Interviewer: The target is the ribonuclease VapC from a Thermoleophilaceae bacterium: MGPAGMTGYGGPVLLDMSAWARVLLDRVEAGDRARFEEAVRADEILTCEPFLLEALYSARDGGEYGRLEERLGALPGVAGGPSPLPLALDTQAELARSRSVSHRVKPVDLLLAAIAHEHALGILHYDRDYDTISEHTRLRVRSVWIARRGSLA

The starting design is a 64-residue minibinder: MPIAYHLYRLTVALDDSDSDDEEEIDSHWDTIREVRELKAAGDIEAARRLLIDLMESVRAFLSR

Co-folded model of the target and the binder:
Amino acid sequence: MGPAGMTGYGGPVLLDMSAWARVLLDRVEAGDRARFEEAVRADEILTCEPFLLEALYSARDGGEYGRLEERLGALPGVAGGPSPLPLALDTQAELARSRSVSHRVKPVDLLLAAIAHEHALGILHYDRDYDTISEHTRLRVRSVWIARRGSLA
Amino acid sequence: MPIAYHLYRLTVALDDSDSDDEEEIDSHWDTIREVRELKAAGDIEAARRLLIDLMESVRAFLSR
């Protein structure tokens, strides 16, 4: 499963809704799905509360909520650390000052980026906004695309 | 034993099941939660034993 299989994501990653939605809806190719599942096997796919709120919000009733809760709850969660809120606000302000990129990144994405920075984690996603955060702010976020950019809807 | 991985795979398998035996399906979901609770409590050996039993039960269930 070397580089051709893209085994692992270069270390532990926080799961973002943009990647999770594509996994859940079976929208990724077999190789990318296998890589995701191998990362799950290695305990390298982590959840955090802002992601869980967004993902569980999508459940349409209590039965679906419970099943989704058990599935995502099987994954390790991020523990401890300072509140991400001050850093997320600072990051939003930094984007606003850039003039060339928009500060109008989803609040949840800013929270995940702040958490990833504080815990030295990557973020597994399919959302260019994480590249924007990584390139235009002081956050040290390893931006990891679940599939080649532009290959999925 | 990668407990998280096998729990994750079990949830996928149960959610994809075409079975109409809701009572047995619900029982499997309850057991998944119990394994998670044992792991969270630090009782890893009990979680592992229950998980192995669950994997065999679900495999048999899905093959019917």

Where do they meet?

Designer: On a mostly helical site. Binder helix 1 covers the target's nonpolar W20, V40 and A74 and reaches its charged E37, R41, R67 and R71. Helix 2 lies against target R67, E70 and G73. Every structure and binding outcome here is a prediction from a modelled interface, not a measurement.

Interviewer: The first step combines Y8->R in helix 1 with R36->Y in helix 2. What happens?

Designer: Computed binding goes down sharply. Y8 normally rests against target W20, V40 and R71, while R36 forms a salt bridge with target E70 and a hydrogen bond to the G73 backbone. The variant cannot be placed reliably. Either a charge in a nonpolar patch or the lost salt bridge could be responsible.

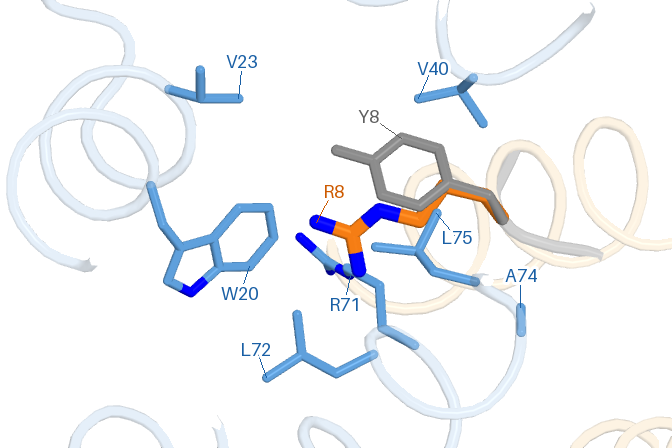
Y8->R overlaid on the earlier pose, with the old side chain gray, the new one orange and target residues, including W20, V40 and R71, blue. Dashes in these pictures mark polar contacts in a single prediction; the discussion ignores those that don't recur across predictions.

Interviewer: What about P2->V in the opening loop, with Y5->A in helix 1?

Designer: The modelled interface deteriorates badly. P2 lies against target R41, and Y5 spans target E37, V40 and R41, but no dependable arrangement emerges after the change. Alanine probably cannot cover the surface that the ring does, though the valine may contribute.

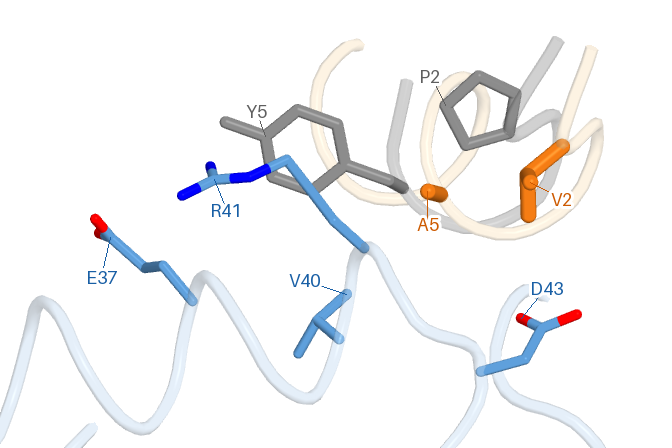
Y5->A and P2->V beside target E37, V40, R41 and D43.

Interviewer: And P2->W together with I32->Y in helix 2?

Designer: Computed binding falls a long way, so the starting design stays. Large rings replace the proline against target R41 and an isoleucine that only grazes target E70. Crowding is possible, but the variant's position is too uncertain to tell.

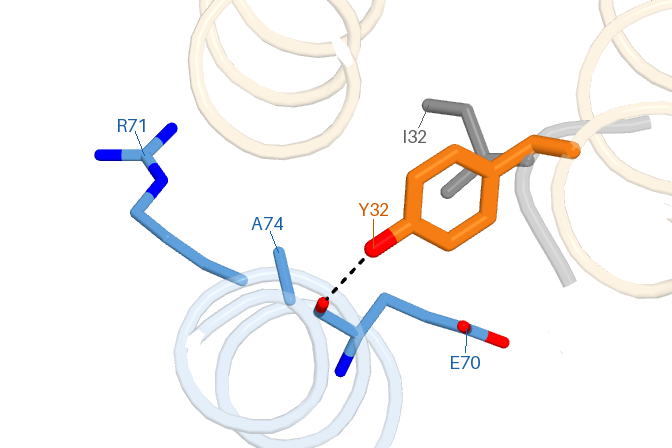
I32->Y near target E70, R71 and A74.

Interviewer: How do W29->Y and E37->Q, both in the binder's helix 2, fare?

Designer: The modelled interface improves, and this becomes the working design. Y29 lies against target R67 and E70 just as the tryptophan does, and binder position 37 has no lasting contact either way. A smaller, more polar ring may suit those charged neighbours, but the contacts do not explain the gain or separate the mutations.

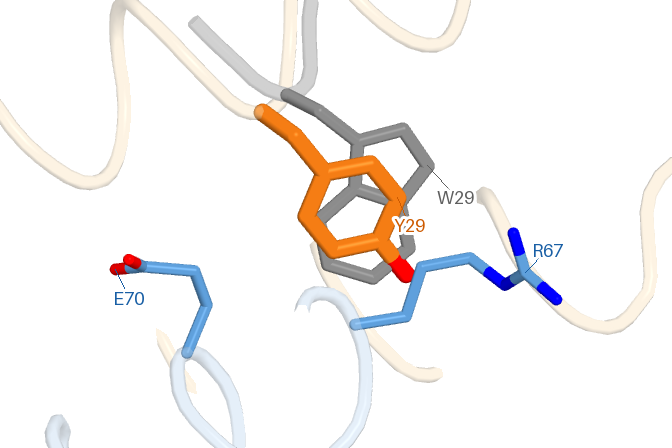
W29->Y beside target R67 and E70.

Interviewer: What does R9->M in helix 1 do by itself?

Designer: Computed binding goes up, and the mutation is carried forward. The salt bridge from R9 to target E37 gives way to methionine packing against that same residue, and binder Y5 regains its original contact there. Exposed salt bridges often contribute little because water competes for both charges, so covering the glutamate's carbon chain may be worth more.

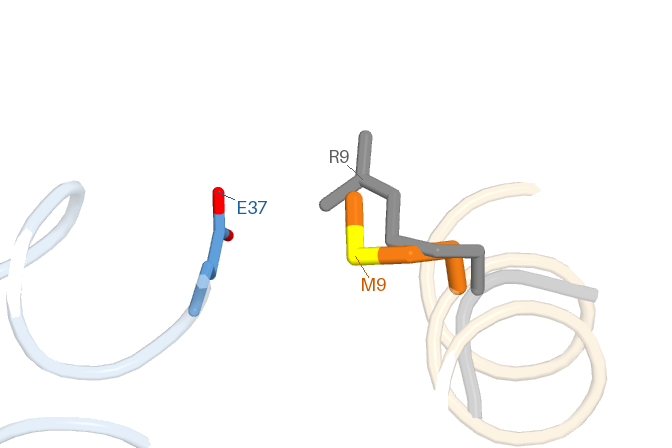
R9->M beside target E37.

Interviewer: Next is D43->E, in a binder loop.

Designer: Computed binding is essentially unchanged, and the mutation is not kept. Neither residue holds a contact with the target, so lengthening the side chain while keeping its charge plausibly matters little.

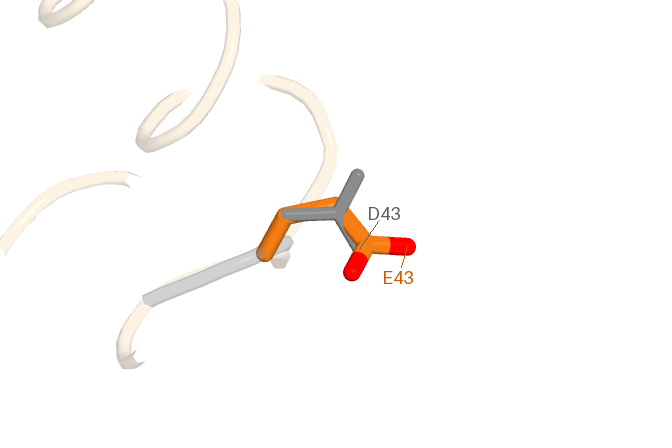
The binder's D43->E, with no target residue close enough to draw.

Interviewer: What comes of A4->G and D16->R, both in helix 1?

Designer: The modelled interface improves, and both join the working design. A4 brushes target D43 and A74, whereas G4 brushes only A74. R16 just reaches target D26, while D16 has no steady partner. Elsewhere, binder Y8 gains packing against target L75, and Y5 loses its contact with target E37. The helix may settle a little differently, or the new positive charge may suit D26, but neither mutation can take the credit alone.

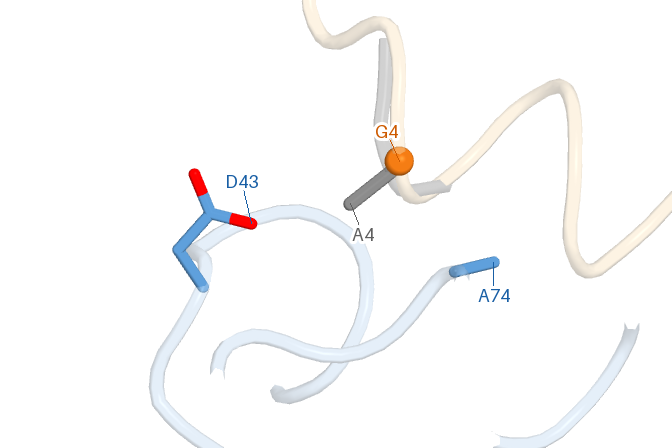
A4->G near target D43 and A74.

Interviewer: Suppose Y8->W in helix 1 comes with Y29->A in helix 2.

Designer: Computed binding drops steeply. Y8 now sits among target W20, V40, R71 and L75, and Y29 covers target R67 and E70. The variant has no trustworthy placement. Tryptophan may be too bulky for the first spot, alanine too small for the second, or both.

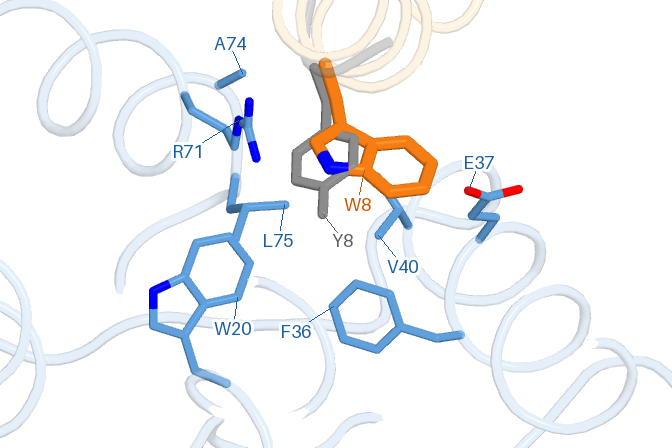
Y8->W overlaid on the earlier pose, among target residues including W20, V40, R71 and L75.

Interviewer: What about Y5->E alone, in helix 1?

Designer: The modelled interface deteriorates greatly. The glutamate stays against target R41 and forms a salt bridge with it, but the tyrosine's contact with target V40 disappears, as does that of binder P2 with R41. A new salt bridge also joins binder D26 to target R67. The added charge pairs apparently cannot make up for the lost packing.

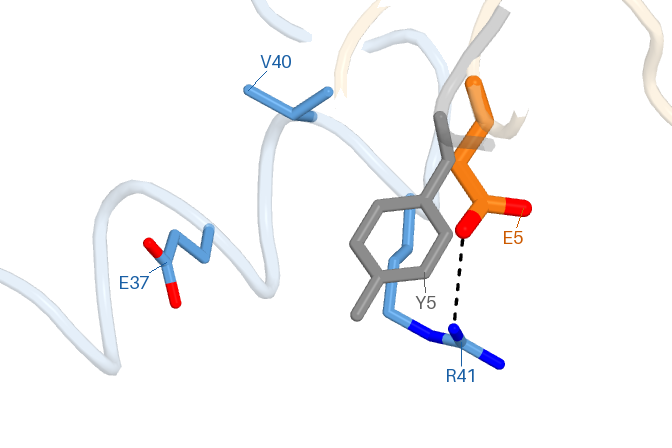
Y5->E beside target E37, V40 and R41.

Interviewer: And Y5->D, paired with R33->D in helix 2?

Designer: Computed binding goes far down, with no clear bound arrangement. The ring against target V40 and R41 is gone, and so is the arginine that lies along target E70 and pairs with its charge. An aspartate there may repel E70, so either mutation could do harm.

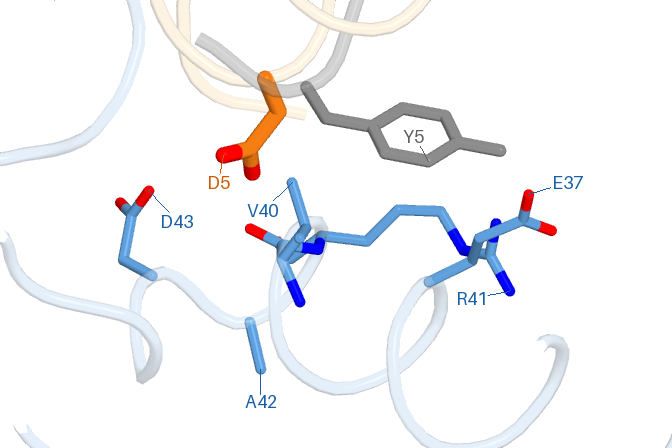
Y5->D near target residues including E37, V40 and R41.

Interviewer: How does Y8->V in helix 1 fare on its own?

Designer: There is a large fall in computed binding, and here it belongs to position 8 alone. The tyrosine's contacts with target W20, V40, R71 and L75 give way to a complex too uncertain to read. Being nonpolar is evidently not enough: valine probably lacks the reach, and it is also less suited to a helix.

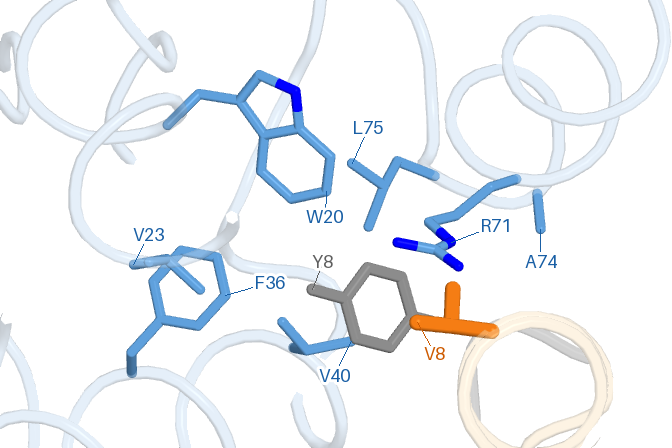
Y8->V among target residues including W20, V40, R71 and L75.

Interviewer: Take I32->N with R36->K, both in helix 2.

Designer: The modelled interface deteriorates. Position 32 only skims target E70 before and after. Lysine keeps the salt bridge to target E70 and the packing against G73, but loses arginine's hydrogen bond to the G73 backbone. Arginine's branched tip can serve several partners at once, which may be what is missing, although the asparagine could also cost something.

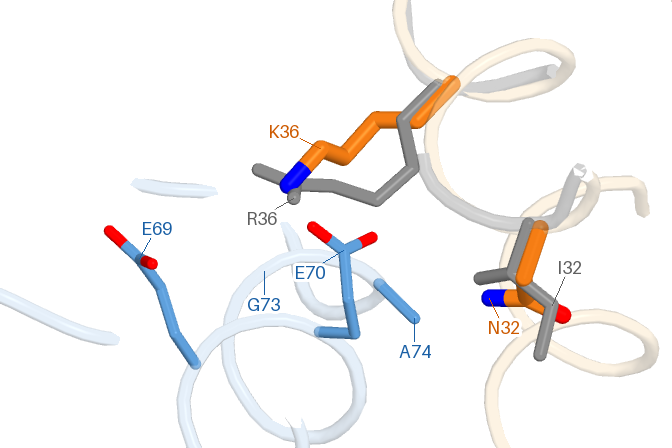
R36->K and I32->N near target E69, E70, G73 and A74.

Interviewer: What happens with D15->S in helix 1 and I32->Y in helix 2?

Designer: Computed binding goes down heavily. The salt bridge from D15 to target R71 becomes a hydrogen bond from serine. Y32 gains contact, lying against target E70 and hydrogen bonding to its backbone. The lost charge pair may outweigh that gain, or the tyrosine may itself be a burden, since it also appears in an earlier setback.

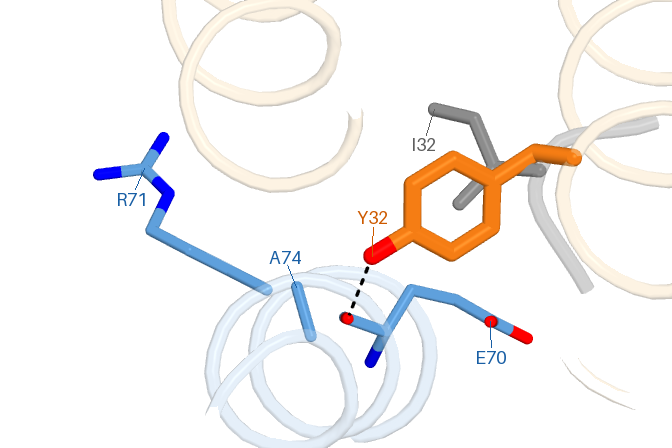
I32->Y beside target E70, R71 and A74.

Interviewer: And P2->A in the opening loop, with R36->K?

Designer: The modelled interface deteriorates severely. Alanine gives up the proline's contact with target R41, and lysine again holds target E70 and G73 without the backbone hydrogen bond. The fall is larger than with I32->N and R36->K, which suggests a role for P2, though P2->A is never seen alone.

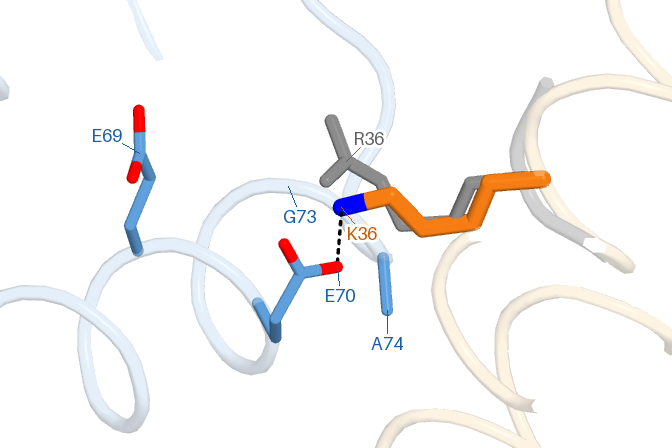
R36->K beside target E69, E70, G73 and A74.

Interviewer: What does T11->Y in helix 1 do?

Designer: It sends computed binding far down. T11 fits closely against target R71, with hydrogen bonding that involves both backbone and side chain. With tyrosine, the binder has no convincing position. Both residues carry a hydroxyl, but the ring probably holds it too far out and crowds the arginine.

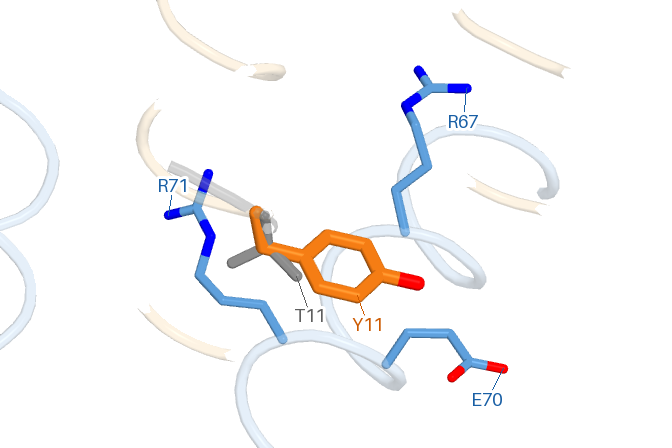
T11->Y near target R67, E70 and R71.

Interviewer: How about P2->N in the opening loop, with S57->A in helix 3?

Designer: Computed binding holds about level, and the working design stays as it is. In place of the proline's packing, asparagine hydrogen bonds to the backbone of target R41 and to target D43, which may be an even trade. Binder position 57 has no steady contact in either form.

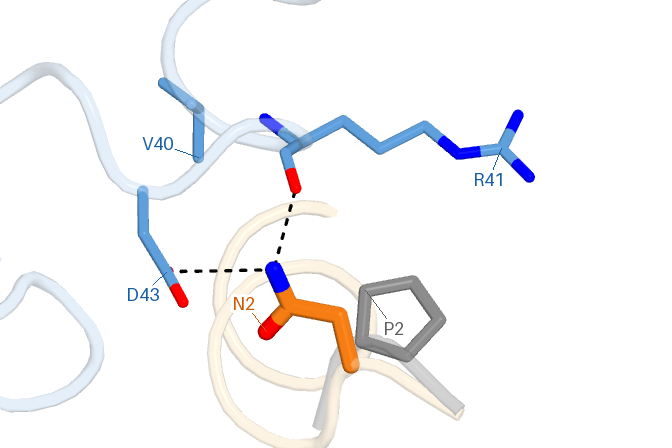
P2->N beside target V40, R41 and D43.

Interviewer: Which design comes out best overall?

Designer: The one carrying A4->G, R9->M, D16->R, W29->Y and E37->Q. Its computed binding is far above that of the start, and its interface is predicted with confidence. Its sequence is: MPIGYHLYMLTVALDRSDSDDEEEIDSHYDTIREVRQLKAAGDIEAARRLLIDLMESVRAFLSR

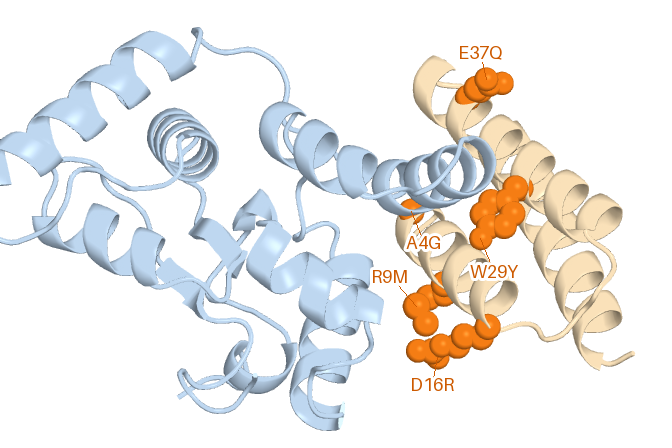
The whole final complex, with the target pale blue, the binder pale orange and the side chains that differ from the start as orange spheres.

Interviewer: So what does this target want from a binder?

Designer: The predictions favor tyrosines over its nonpolar patch: binder Y8 against target W20, V40, R71 and L75, and Y5 against target V40 and R41. Nearby, methionine at position 9 suits target E37 better than arginine does. Position 2 seems to need a hold on target R41, through proline's packing or asparagine's hydrogen bonding.

On the charged side, they favor a small hydrogen-bonding T11 and an acidic D15 around target R71. Around target E70 they favor Y29, R33 and R36, with R36 also reaching the G73 backbone. The support for positions 2, 15, 29, 33 and 36 is less direct, because it comes from paired mutations.

The clearest things to avoid are shrinking Y8 to valine, putting a bulky ring at position 11 and trading the Y5 ring for an acid. In these models, an extra salt bridge does not replace well-fitted packing.